Tuning a minibinder to a Synergistota cupin domain protein

This site on a cupin domain protein from Synergistota poses a problem of mixed chemistry. Leucines and prolines offer nonpolar surface, but they lie among acidic side chains and exposed backbone, much of it in loops. A binder has to cover the greasy parts while finding partners for the polar groups it buries.

Target sequence: MKQSRDKELRNGLLEGQAPEGCEVSPSATPSPEEACTGRMDDLPLLDASALAPGVLKRIVFGPGRFWSDWVMRYFILPPGEKVPAHSHDWEHLAVALQGVGRLVIDGVAEDFSQGRWGHVPAGRPHSFENGGSEPFAFLCIVPTSGDPHAKRAQHRLSRQKSDE

Starting binder, 66 residues: VTMTKSALEQLAALSREQLEVLRESLEENIPDDPDQRQMSSLSYHAIEALLDGEDPAQAVRDAQRQ

Backbone model:
Amino acid sequence: MKQSRDKELRNGLLEGQAPEGCEVSPSATPSPEEACTGRMDDLPLLDASALAPGVLKRIVFGPGRFWSDWVMRYFILPPGEKVPAHSHDWEHLAVALQGVGRLVIDGVAEDFSQGRWGHVPAGRPHSFENGGSEPFAFLCIVPTSGDPHAKRAQHRLSRQKSDE
Amino acid sequence: VTMTKSALEQLAALSREQLEVLRESLEENIPDDPDQRQMSSLSYHAIEALLDGEDPAQAVRDAQRQ
């Protein structure tokens, strides 16, 4: 459900019901000048089945959404699943949002539970794992070239400019 | 390559509309990499079964025997 902002802050606290201020359709491309907030779970669901069974993916920022050279992906990895070990020529910048996770880099497992961040340099074998009993949610930021949805969006935007 | 009960439950919690979006994307975007194709196939068969009112765990097991 989208919200807007029409209430002032109370007593200097940043708590209270957020008023409706900006409503963006889940499928719409927002304007770069748009001042807005929203819920990540309201963003369009994208297929990420090639990465892990049952994983949920949404793009928070990227081509067509305030960024052009980077993409922030929001993943929910089901209990007991993992993105298998792989490597590629781009890096990951990752932030664990909720749950218990592990980030395995060069075969060395590190705690990647809620509140932790991780950096995977380009070329390093790595996996994201949910060995817990609850969903594991995390953000993953890569260059646009590292995400198939973002690459398609950037190519489309580049073609539109070229055709002008 | 396997699909846990929890992964099936996460897909089953999606709305019919969300499942249909994922199915369409899976049908249109078949990965070139064989391991990625196998991974996508698990979710595809689970989603198809959910949309058809069939047992997604059985559908995944049947697909893995191919």

At the start, the binder's first helix lay against target G54, L56, P78 and P79, its second against L45 and D47, and its third against A50. Each step mutated the best design so far and was compared with it. All structures, and every gain, loss or tie described here, were computed rather than measured.

1. E27→Q/P31→L changed a binder glutamate in helix 2 that had no lasting target contact, and a loop proline that grazed target A50. The pair came out ahead in the prediction and was kept. Q27 made no steady contact either, but L31 rested against A50. The binder shifted, bringing its A7 against target P53 and its N29 into hydrogen bonding with the backbone and side chain of target D47. The new seating may explain the gain, though neither mutation can be credited alone.

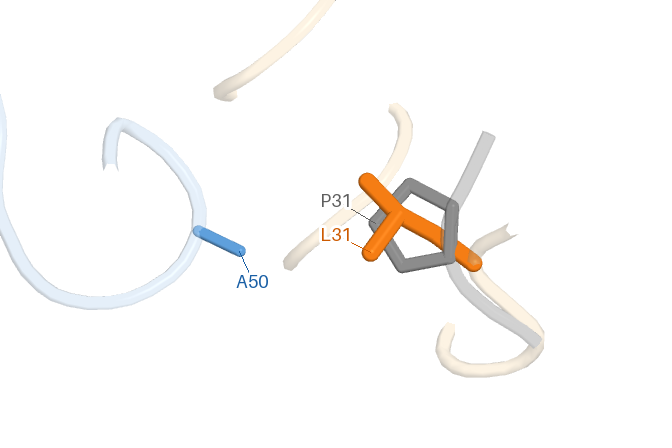
P31→L beside target A50, with the old side chain gray, the new one orange and target residues blue, as in all the close-ups. Each close-up shows one of several predicted models, with close polar atoms joined by dashes; a bond that most other predictions lack is treated as absent in the text.

2. M39→I replaced a helix 3 methionine that lightly brushed target S49 and P53. Predicted affinity was lower. I39 did lean against target A52 and P53, but binder N29 lost its hydrogen bonds to the target's D47 backbone and H149. Isoleucine branches close to the backbone and may have been less accommodating than flexible methionine.

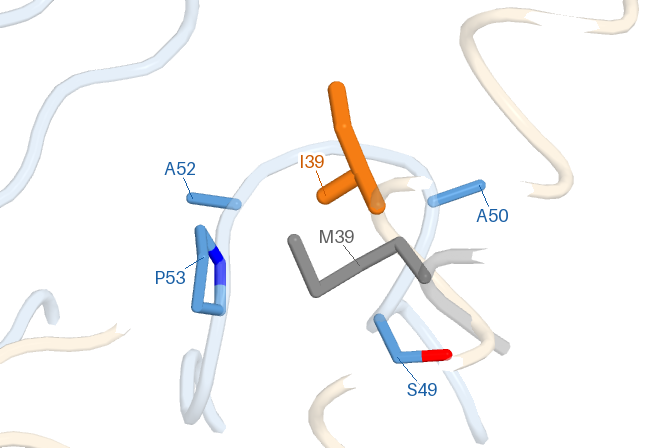
M39→I with target S49, A50, A52 and P53.

3. S40→V altered a helix 3 serine that by then only skimmed target D47 and S49. The variant came out behind in the prediction. Valine found no steady contact, and the binder took a different pose. A branched, nonpolar group may have fitted poorly beside these polar residues.

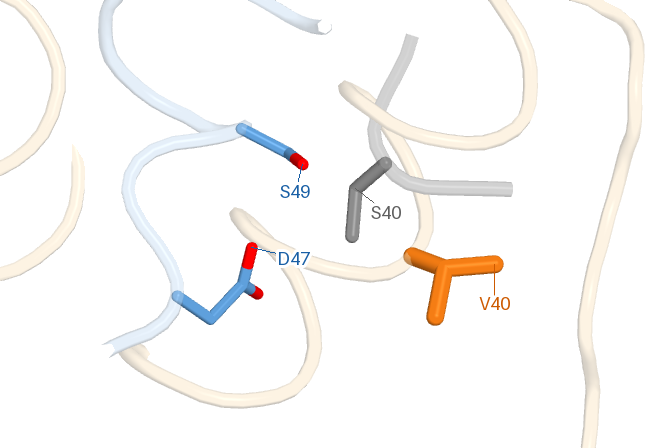
S40→V near target D47 and S49.

4. L11→F enlarged a helix 1 residue that lay against target G54. Predicted affinity rose, and this became the best design so far. The ring reached target L56 as well as G54, while binder V21 settled against target P44 and L45, and binder L22 against L45. Glycine has no side chain, so it probably left room for a flat ring to cover more nonpolar surface. Binder N29 lost the same bonds as in step 2, so that loss alone need not sink a design.

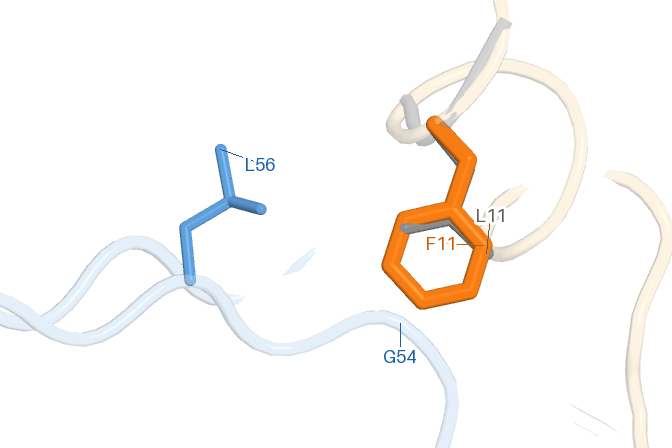
L11→F with target G54 and L56.

5. Q18→M/L22→M changed helix 2 residues that both touched target L45, with L22 also meeting D47. The variant fell far behind in the prediction. It could not be placed reliably on the target, so there were no contacts to explain the drop or divide the blame.

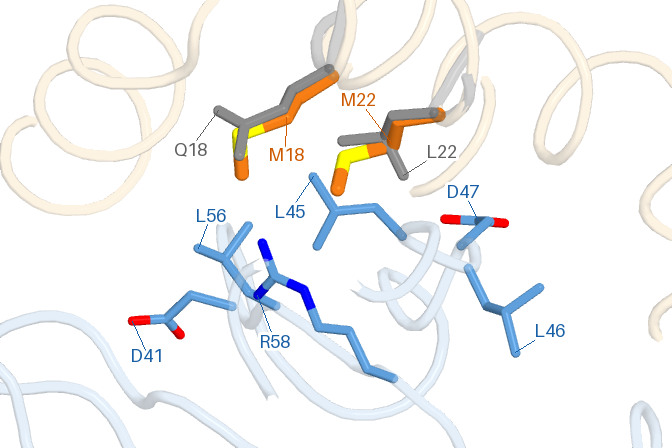
Q18→M/L22→M, with the variant laid onto the earlier design's pose, near target L45, D47 and L56.

6. L26→Y/L31→M replaced a helix 2 leucine resting on target D47 and the loop leucine, now only just reaching target A50. Predicted affinity was much lower. Y26 covered target D47 and S49, M31 had no steady partner, and binder L22 lost D47. The larger ring may have disturbed its neighbor's fit, although the methionine could also have contributed.

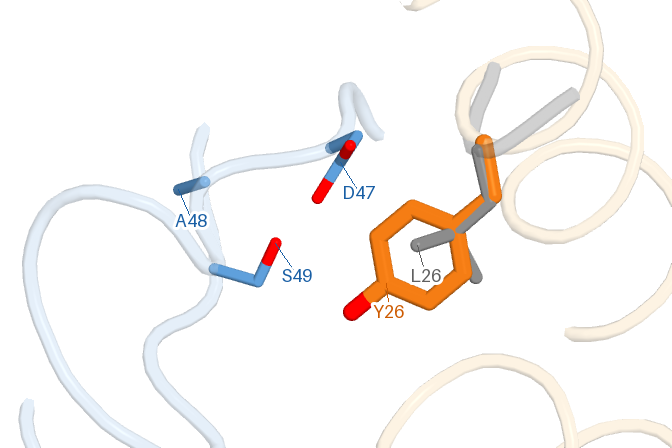
L26→Y with target D47, A48 and S49.

7. T4→A/F11→Y changed a threonine that hydrogen-bonded to target E81 and the ring covering target G54 and L56. In the prediction, the pair came out behind. Y11 kept the ring's contacts and added a hydrogen bond to the G54 backbone, but A4 hardly reached E81, and binder M39 lost target S49. Either losing the threonine hydroxyl or the cost of stripping water from the tyrosine hydroxyl could have been responsible.

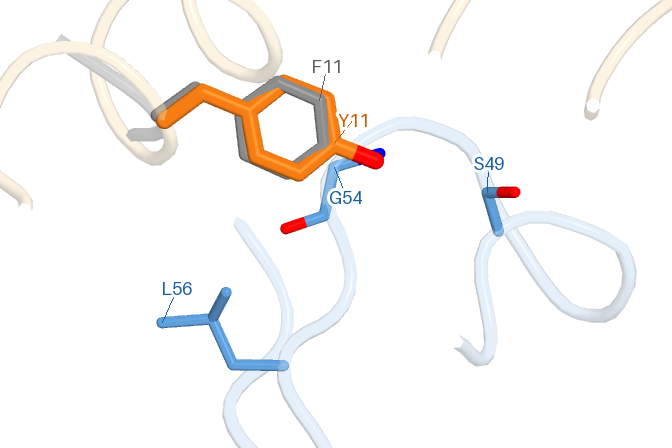
F11→Y with target S49, G54 and L56.

8. L14→W/L31→E exchanged a loop leucine lying across target L45 and L56, and the leucine at the edge of target A50. Predicted affinity dropped sharply. W14 touched the same target leucines, E31 held no contact, and despite gains elsewhere, binder Q10 lost its hydrogen bonds to the target backbone at G54 and I76. The bulky indole may have nudged helix 1 out of place, though a new negative charge near an acidic loop was also suspect.

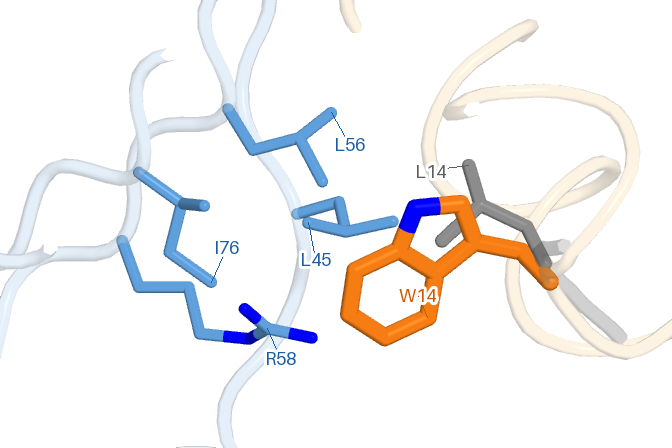
L14→W with target L45, L56, R58 and I76.

9. Q10→L replaced the helix 1 glutamine that hydrogen-bonded to the backbone of target G54 and I76 while lying against L56 and P78. This variant came out behind in the prediction. Leucine made nonpolar contact with target L56, I76 and P78, but its side chain cannot hydrogen-bond. Covering backbone polar groups without satisfying them was the likely cost.

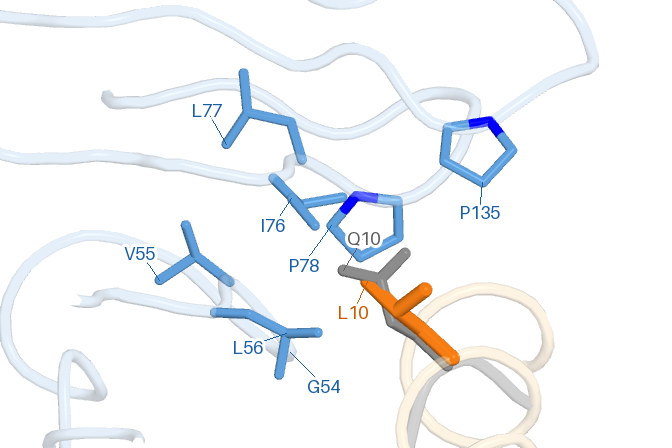
Q10→L with target G54, L56, I76 and P78.

10. M39→Q changed the methionine that now rested against target S49 and P53. Predicted affinity was essentially unchanged, and methionine stayed. Q39 kept S49 but not P53, while binder S43 gained a hydrogen bond to S49 and binder Q18 lost target L45. Taken with step 2, this suggested that a flexible side chain mattered more here than a nonpolar one.

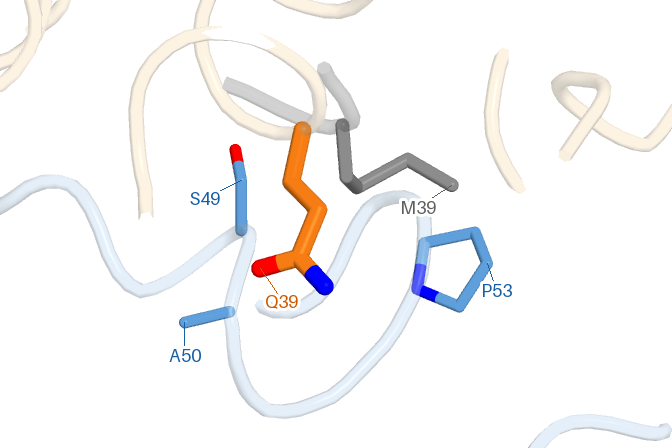
M39→Q with target S49, A50 and P53.

11. A7→R/L26→F enlarged a helix 1 alanine against target P53 and the leucine against target D47. The prediction put this pair far behind. No dependable binding arrangement emerged, so contacts offered no explanation. Either larger side chain might have crowded the interface.

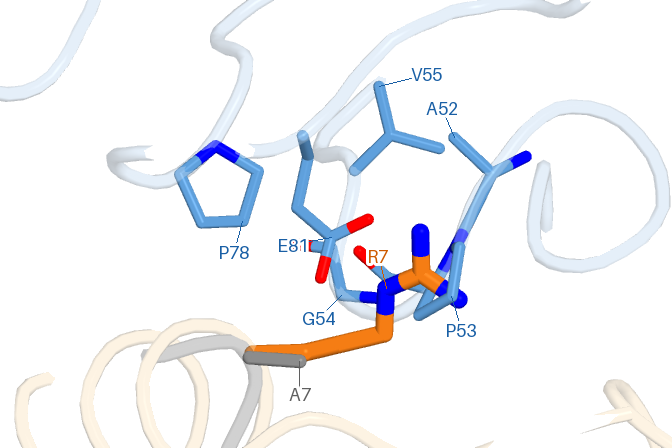
A7→R, with the variant laid onto the earlier design's pose, near target P53, G54, P78 and E81.

12. V21→A/L26→Y shortened a helix 2 valine touching target P44 and L45 and swapped the leucine on target D47. Predicted affinity fell. A21 only grazed L45, while Y26 remained on D47 and binder L22 lost it, as in step 6. That repeat pointed to the tyrosine as a disturbance, but trimming the valine also gave up nonpolar contact.

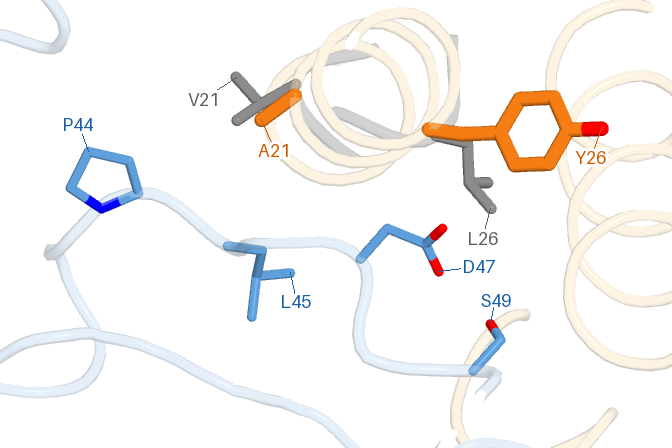
V21→A/L26→Y with target P44, L45, D47 and S49.

13. L22→V shortened the helix 2 leucine spanning target L45 and D47. It came out far behind in the prediction. V22 reached only L45, and binder V21 lost target P44. Leucine's length and shape probably seated this helix, and valine is also less comfortable in helices.

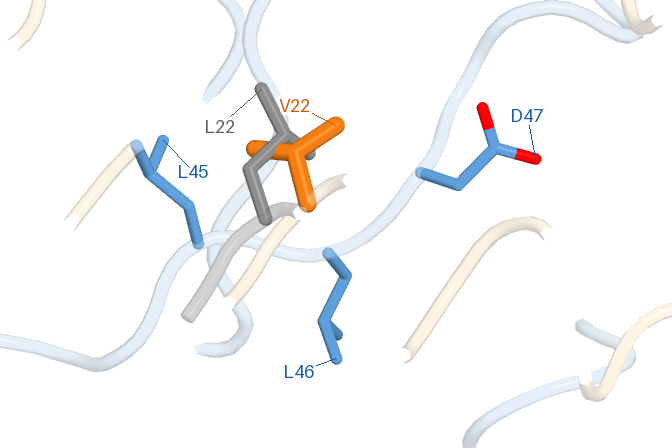
L22→V with target L45, L46 and D47.

14. E28→Q removed the charge from a helix 2 glutamate with no persistent target contact. The variant came out level in the prediction and was not kept. Q28 likewise stayed out of steady contact, which probably explained why the charge mattered little.

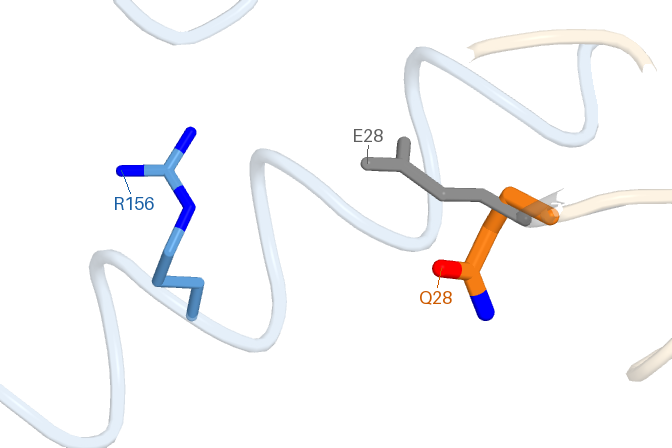
E28→Q with target R156.

15. Q10→W/N29→Y replaced the glutamine bonded to the target's G54 and I76 backbone and the loop asparagine bonded to target D47. Predicted affinity was far lower. The binder adopted another pose, with W10 against target L56, I76, P78 and P135, and Y29 against P53. Neither ring kept the original hydrogen bonds, which had probably helped to orient the binder.

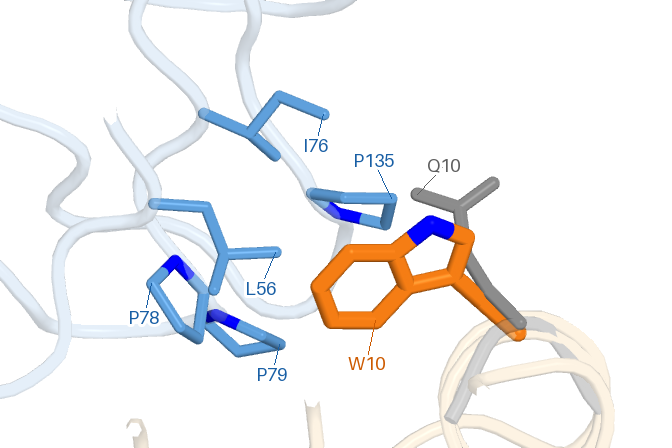
Q10→W, with the old binder laid onto the new pose, near target L56, I76, P78 and P135.

16. S6→G/S40→A changed a helix 1 serine that touched target P79 and hydrogen-bonded to its backbone, and the serine skirting target D47 and S49. A large fall in predicted affinity followed. G6 scarcely met target P78 and P79, and A40 only brushed S49. The lost bond and glycine's tendency to loosen helices were plausible causes, but step 3 suggested that position 40 was sensitive too.

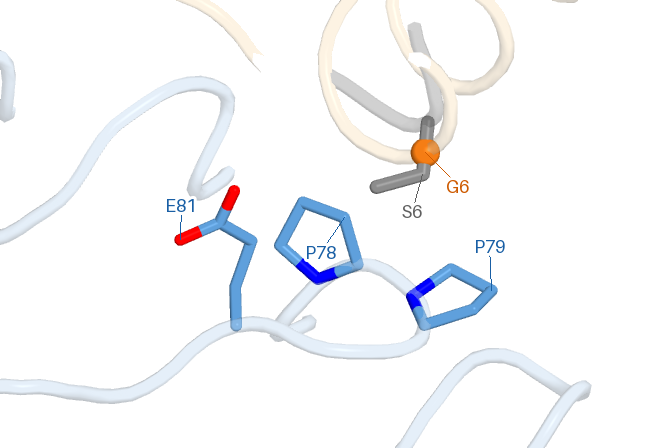
S6→G with target P78, P79 and E81.

17. Q10→A/L31→P cut back the glutamine bonded to the target backbone and restored the original proline near target A50. The pair landed far behind in the prediction. A10 touched target G54 and P78 without hydrogen bonding, and P31 grazed A50. Binder S6 traded target P79 for E81, and binder F11 lost target L56. Helix 1 seemed to have slipped without its glutamine, although the proline may have shared the blame.

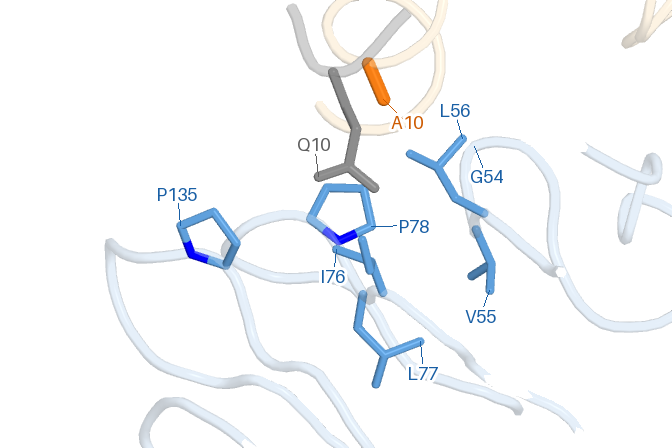
Q10→A with target G54, L56, I76 and P78.

The best design overall came from step 4. It carried L11→F/E27→Q/P31→L, had a confidently modelled interface, and came out far ahead of the starting binder in the prediction.

Final binder: VTMTKSALEQFAALSREQLEVLRESLQENILDDPDQRQMSSLSYHAIEALLDGEDPAQAVRDAQRQ

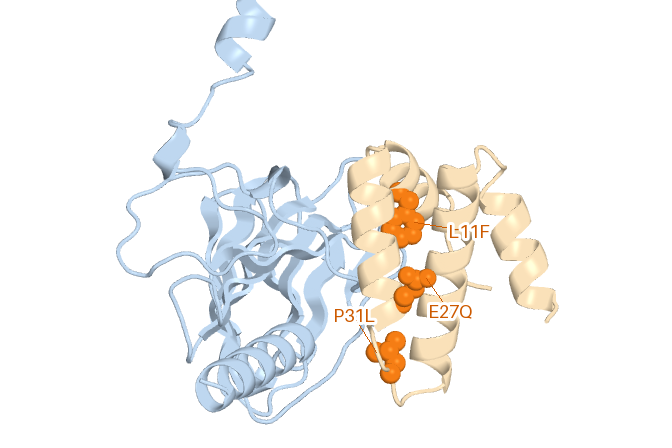
The final complex, with the target pale blue, the binder pale orange and the side chains that differ from the start as orange spheres.

For this target, the predictions favored nonpolar coverage held in place by well-positioned polar groups. Binder Q10 supplied an amide for the target backbone at G54 and I76, and every variant lacking it fell behind. Phenylalanine suited binder position 11, over target G54 and L56. Medium-sized aliphatic residues at binder 14, 21, 22 and 26 covered the target's P44 to D47 loop and L56, with leucine clearly preferred to valine at 22. Binder T4, S6 and N29 offered hydrogen bonds to target E81, P79 and D47, though they were only ever changed alongside other residues.

The predictions also favored keeping Q27 with L31, and tolerated glutamine at binder 28 or 39. They argued against isoleucine at 39 and valine at 40 and, less certainly because the mutations came in pairs, against bulky residues at 7, 14 and 26. Extra contact was generally not favored when it cost a neighbor's fit or left the target's backbone without a partner.